# Reshaping an antibody against a Burkholderiales integrase

The target is an integrase from Burkholderiales, possibly a single domain: MKPVPLAPDTKRDALRDGLLATVDLLKRRRAAEIAEKTIDEYVALHWLEWHGGSLRLTTTGENMCRHLTSQLDRITPRPAY

The starting antibody Fv, numbered sequentially along each chain: VH: QVQLQESGPGLVKPSETLSLTCTVSGFSHSNYKDHWVRQAPGKGLEWLGVIDGGGSASYNTPFTSRLTISVDTSKNQFSLKLSSVTAADTAVYYCAREYAYSIPHWGQGTLVTVSS VL: EIVLTQSPDFQSVTPKEKVTITCRASQSGNNQRHWYQQKPDQSPKLLIKHISWLRSGIPSRFSGSGSGTDFTLTINSLEAEDAATYYCQQLGSSSSTFGQGTKLEIK

This is the structural model for those sequences.
């Protein structure tokens, strides 16, 4: 079952859908596996930022991650007990 | 791929206004800033100024009284006007596009000579 | 205003040697720091962005490092095509400064 609210065929939607995986790679110090264009696009959206040669989430990026995590909870139903 | 091309007169008389246009083609994002940079023959790079898509411009301090940068987003163009030119303004002028806080896209440059 | 001072201004280098170019900013700050290569009659080419991030397609013999007011460009095992002028840049939200340039020539 896939989420219905995803807008098809937009670059922003693809970046949103990939954000959690990208952040996981950054946390694991595997930034080299992330395409340069993808990093630039997250930075241009102000979801990531450069700080002293390192990438980190902005407040906007953190809010987006929380939103995405909460959406995953809604589309992965829990058993009713 | 984003491409930039400078256009304008290659020869300008002293005391007149140097006017250049940069035309941007190819795929581009809405979150960019556009720069003018010049290089006098045999010299280093000199930053002139920057403009964002909303038309807000900032200039290198020595040029604040003579330099105007403007944008026409409907034509995907931005422009430079430098008034009261002298021979010291003879240079190759580059337009460049900033994306994600670096400048990966540069025009080929155009030589402008200030001479009688 | 931030001034960037590069060292050396010029260096004549034998192929396969290691070359280090330094850039010192007059002030520290949160501005972005980049390196460009310029060959004669060509536009500047972005090599390294954000201190140490090699642009896609740039050979791995190029590297960058630094913090605070000092940052460096290193070329490990110089190749003949690396003869060029190199510029550091500090890029702010509404401003920019370039270093004066470092010209590398091949002996």

However plausible they look, all structures and binding effects here are computed, not measured.

## The heavy-chain loops

With heavy H29->V/A100->L, would the antibody hold its target more firmly? No, it is predicted to hold far less firmly. In the starting design, heavy H29 rests against target E41, and heavy A100 against target D40 and V43. The variant has no reliable pose. Leucine may be too bulky so close to the target helix, though neither mutation is tested alone. The starting design remains the incumbent.

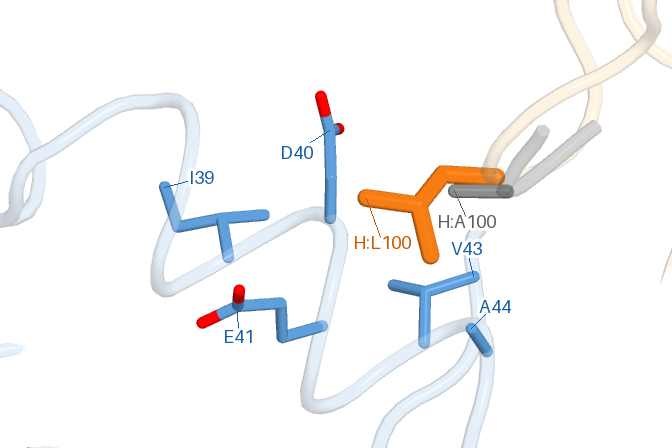
Heavy A100->L overlaid on the earlier pose, with the old side chain gray, the new one orange, and target residues including D40 and V43 blue. The close-ups each come from a single predicted structure, whose polar contacts are dashed; the text goes by what most predictions agree on, which may be fewer bonds.

Does heavy H29->D/light N31->G favor or disfavor binding? The prediction favors it, and this variant becomes the incumbent. Heavy position 29 trades packing against target E41 for a salt bridge to target K11. Light position 31 makes no lasting contact before or after, so the charge pair is the likelier explanation, although it isn't isolated.

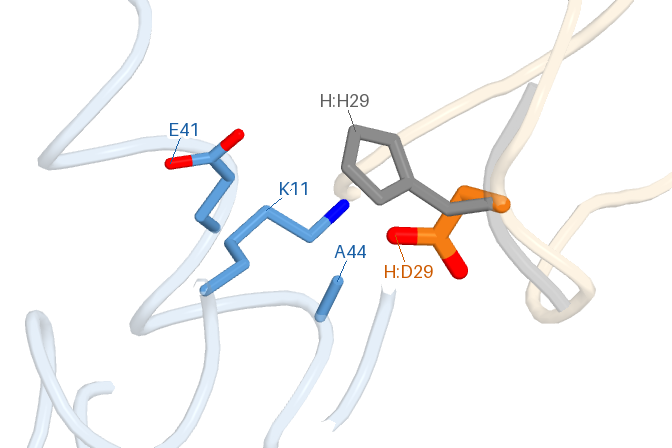
Heavy H29->D with target K11, E41 and A44.

Does heavy Y99->F make the complex less stable? No, computed stability is about the same, and the incumbent stays. Both rings lie against target D40 and A44, suggesting that the hydroxyl is dispensable. Elsewhere, heavy D29 now sits near the similarly charged target E41.

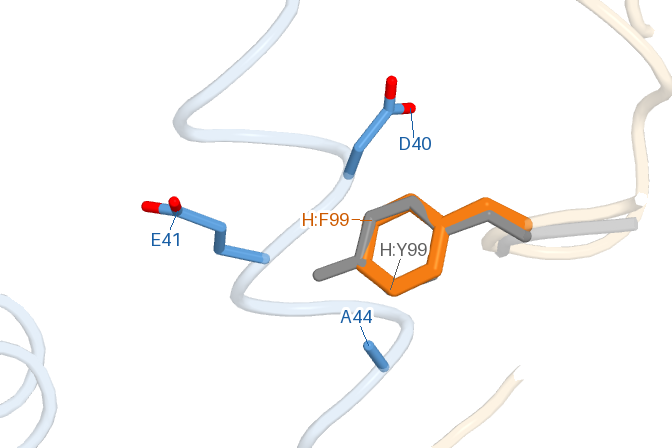
Heavy Y99->F with target D40, E41 and A44.

## Light CDR2 and target W50

Does binding get better or worse with light H50->L/S52->L/S56->R? Far worse, by prediction. In the incumbent, light H50 packs against and hydrogen-bonds to target W50, light S52 grazes target G53, and the backbone of light S56 bonds to target E36. The variant cannot be placed with confidence and is dropped. Leucine cannot replace histidine's hydrogen bond, but any of the three mutations could be responsible.

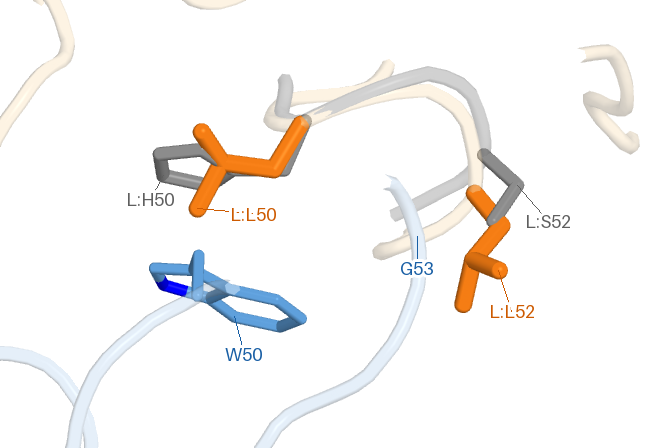
Light H50->L/S52->L with target W50 and G53.

Is light H50->Y alone an upgrade or a downgrade? A large predicted downgrade, so histidine stays. Tyrosine is also aromatic and can hydrogen-bond, yet no dependable pose emerges. The fit against target W50 probably relies on histidine's smaller ring and the placement of its nitrogens.

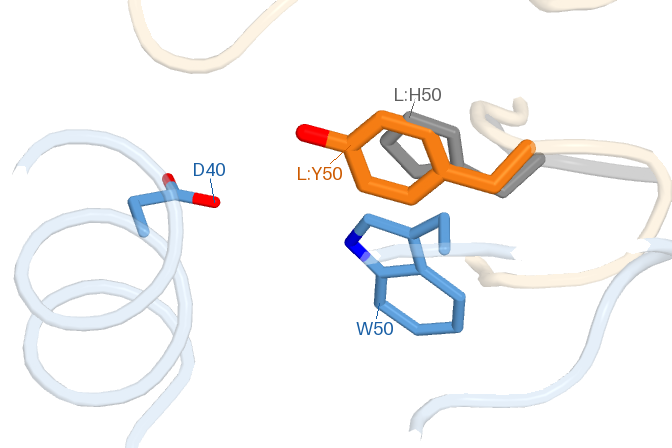
Light H50->Y with target D40 and W50.

## The CDR1 loops and heavy CDR3

Would heavy S30->T with light G29->T/R33->L help or hurt? It is expected to hurt, and is set aside. None of these positions touches the target steadily, before or after. Light I51 does lose its packing against target G52, hinting at an indirect shift, but the contacts don't reveal which mutation causes it.

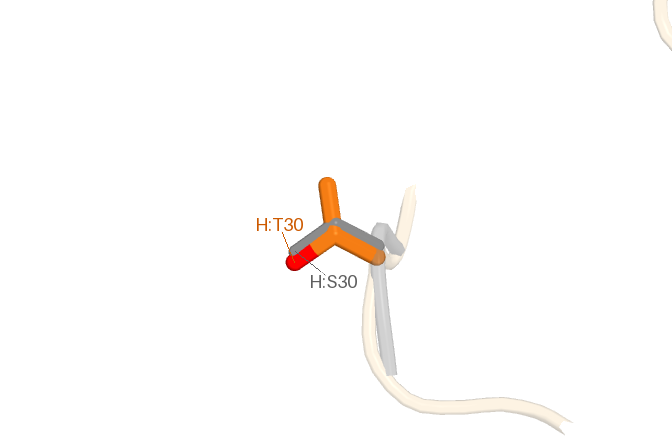
Heavy S30->T, with no target residue near enough to draw.

Would heavy P104->Q give a firmer hold? Yes, the modelled hold is firmer, and the mutation joins the incumbent. Proline makes no steady contact, whereas glutamine hydrogen-bonds to target D40. Its neutral amide is a natural donor for a carboxylate, which plausibly explains the gain.

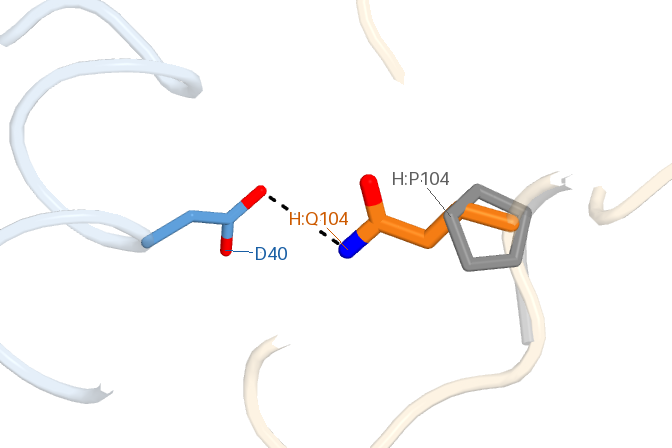
Heavy P104->Q with target D40.

Is binding favored or disfavored by heavy S28->W/Y99->V? Strongly disfavored in the prediction, so the incumbent stands. Heavy S28 only brushes target K11, and tryptophan finds no steady partner there. Valine loses the packing that heavy Y99 makes against target D40 and A44. Its shorter reach seems the likelier problem, though the tryptophan may contribute.

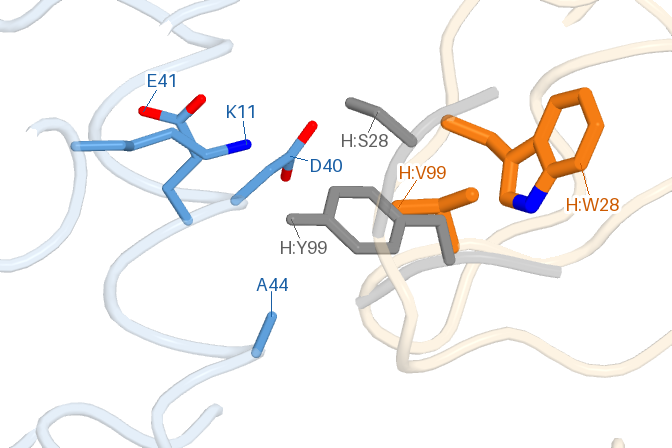
Heavy S28->W/Y99->V with target K11, D40, E41 and A44.

Does heavy D29->E destabilize the association? No, predicted stability hardly moves, and aspartate stays. In this incumbent, heavy D29 only skims target K11 and A44. The longer glutamate forms salt bridges with target K11 and K37 but also approaches target E41, so attraction and repulsion may cancel.

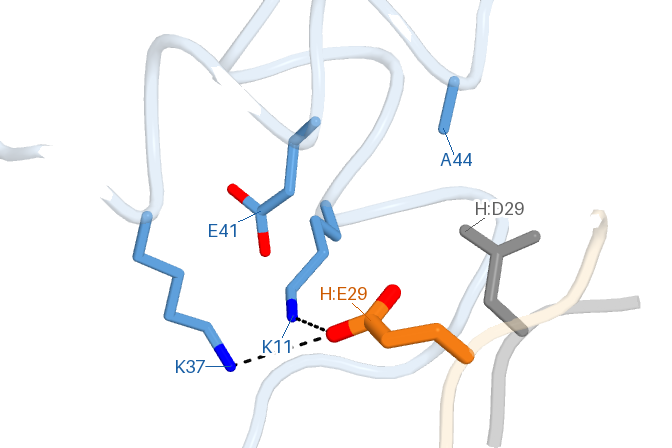
Heavy D29->E with target K11, K37, E41 and A44.

## Both chains along the target's helix and loop

Is binding worse or better with heavy N31->M and light K49->Y/R55->W? Much worse, as computed, and none is kept. In the incumbent, heavy N31 hydrogen-bonds to the backbone of target A44, light K49 forms salt bridges with target E36 and D40, and light R55 also pairs with E36. The variant has no trustworthy pose. Removing two positive charges opposite an acidic patch is a plausible cause, but cannot be separated from losing the asparagine.

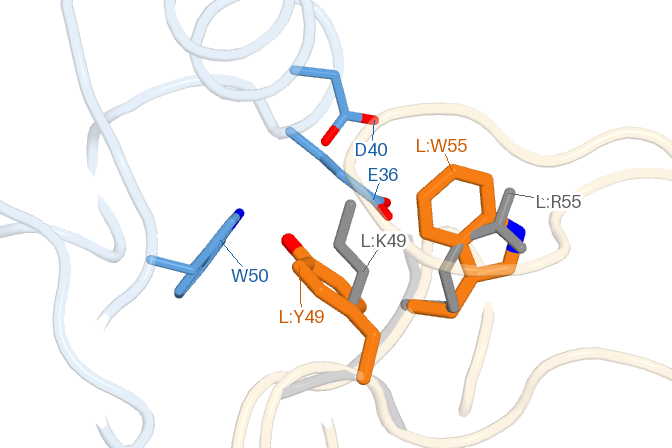
Light K49->Y/R55->W overlaid on the earlier pose, with target E36, D40 and W50.

Is heavy Y101->F a step up or down? It is a sideways move in predicted binding, leaving the incumbent unchanged. Either ring leans on target V43, so this hydroxyl also appears to add little.

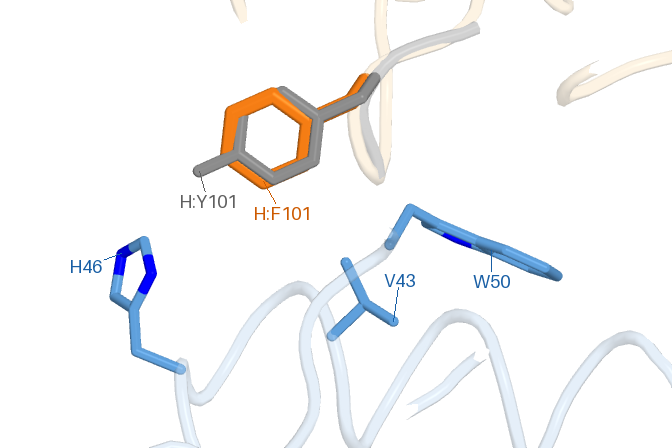
Heavy Y101->F with target V43, H46 and W50.

Would light S52->T/R55->L help or hurt the interaction? It hurts the modelled interaction and is discarded. Threonine turns a glancing contact with target G53 into a hydrogen bond to its backbone, but leucine gives up the salt bridge to target E36. Light W53 also loses its own bond to G53 and its packing against target L55. Those losses seem to outweigh the gain.

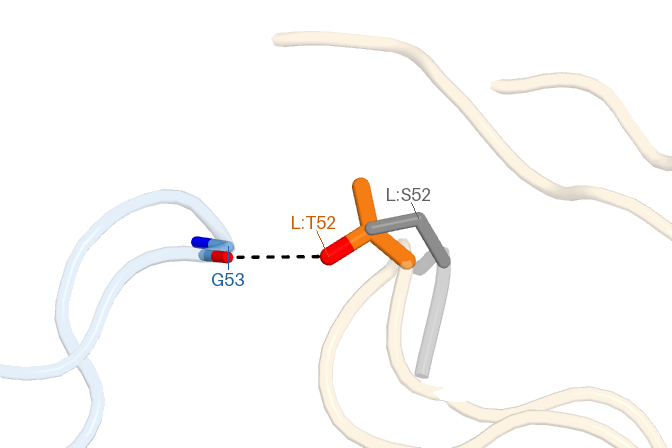
Light S52->T with target G53.

Given heavy Q104->R, would the antibody grip more firmly? No, its predicted grip is far weaker, and glutamine stays. The hydrogen bond to target D40 becomes a salt bridge, which looks attractive, so the contacts don't explain the result. One possibility is that a bulky cation fits poorly at an aspartate already paired with light K49.

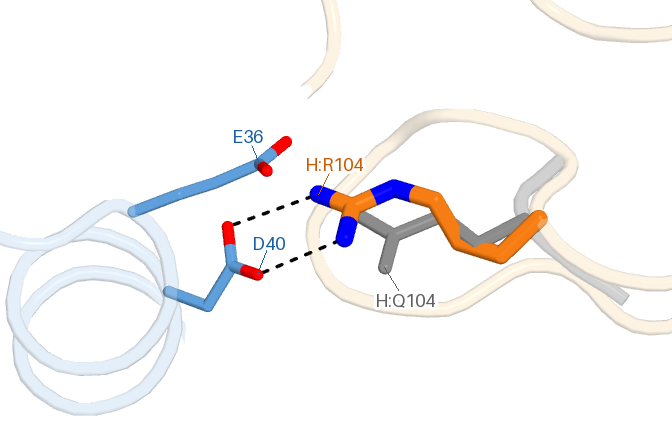
Heavy Q104->R with target E36 and D40.

Does heavy Y99->F favor or disfavor binding now that heavy Q104 is present? It is predicted to do neither, and tyrosine stays. Packing against target D40 and A44 again survives without the hydroxyl.

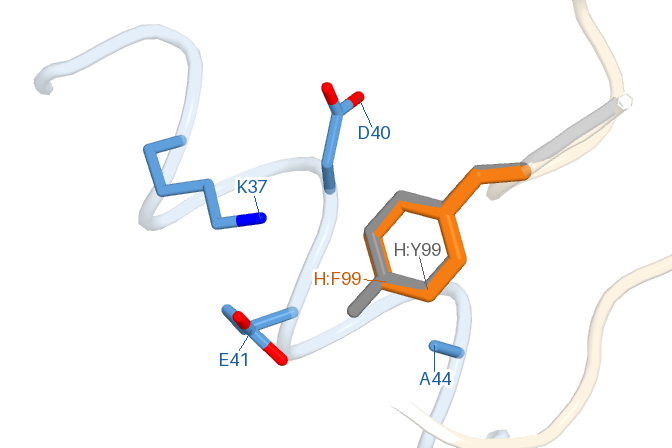
Heavy Y99->F with target K37, D40, E41 and A44.

Does heavy N31->S with light K49->L/I51->M make the association less stable? Yes, far less stable by prediction, and the incumbent holds. The antibody adopts a different pose. Heavy position 31 leaves target A44 to hydrogen-bond with target D17. Light position 49 swaps its salt bridges for packing against target L20, and light position 51 leaves target G52 and G53 to graze D24 and R28. Losing the lysine may help unseat the original pose, although all three mutations alter contacts.

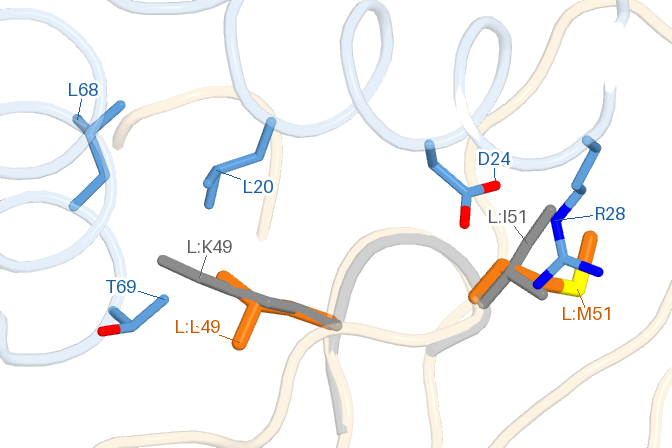
Light K49->L/I51->M, with the old binder overlaid on the new pose, and target residues including L20, D24 and R28.

## Around target V43 and W50

Does binding get worse or better with heavy S30->T/Y101->R and light G92->D? Better, the prediction says, and all three enter the incumbent. Heavy Y101 packs against target V43, whereas arginine only brushes V43 and target W50. The other two positions make no steady contact in either form. However, the unchanged light Q32 now settles against W50. The benefit may be indirect, and no single mutation can claim it.

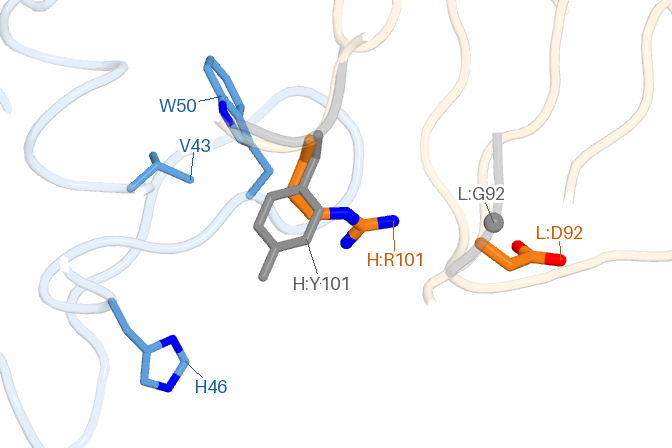
Heavy Y101->R/light G92->D with target V43, H46 and W50.

On this background, is light H50->Y an upgrade or a downgrade? A large computed downgrade, and it is not kept. Tyrosine packs against target W50 but lacks histidine's hydrogen bond. Light Q32 also loses its packing against W50, light W53 its packing against target L55, and light R55 its salt bridge to target E36. The larger ring appears to disturb its neighbors.

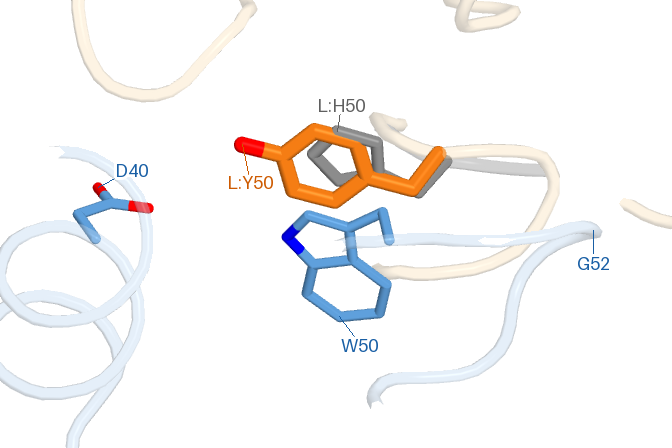
Light H50->Y with target D40, W50 and G52.

## The whole interface

The best design carries heavy H29->D/S30->T/Y101->R/P104->Q and light N31->G/G92->D. It is predicted to bind far better than the start, with a confidently modelled interface.

Its sequence: VH: QVQLQESGPGLVKPSETLSLTCTVSGFSDTNYKDHWVRQAPGKGLEWLGVIDGGGSASYNTPFTSRLTISVDTSKNQFSLKLSSVTAADTAVYYCAREYARSIQHWGQGTLVTVSS VL: EIVLTQSPDFQSVTPKEKVTITCRASQSGNGQRHWYQQKPDQSPKLLIKHISWLRSGIPSRFSGSGSGTDFTLTINSLEAEDAATYYCQQLDSSSSTFGQGTKLEIK

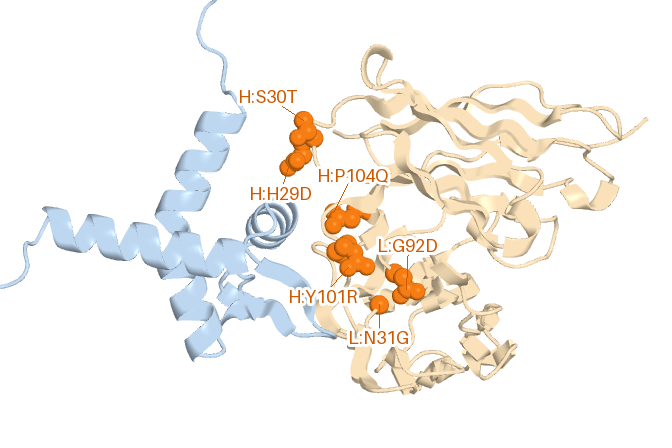
The final complex, with the target pale blue, the binder pale orange, and side chains that differ from the start as orange spheres.

Along the target's acidic helix, the predictions favor positive side chains at light 49 and 55, both meeting E36 and the lysine also reaching D40. At heavy 104, they prefer neutral glutamine as D40's partner. Either tyrosine or phenylalanine serves at heavy 99. Less certainly, because these mutations come in groups, they favor small alanine at heavy 100, asparagine at heavy 31 for the backbone of target A44, and an acid at heavy 29 facing target K11.

Around target W50, they clearly favor histidine at light 50. Beside it, hydrophobic light I51 covers target G52 and G53, while the broad ring of light W53 spans target A31, I39, W50 and L55. Heavy 101 is more forgiving.

The predictions argue most directly against tyrosine at light 50 and arginine at heavy 104, and also against combinations that strip away the positive charges at light 49 or 55, or the ring at heavy 99.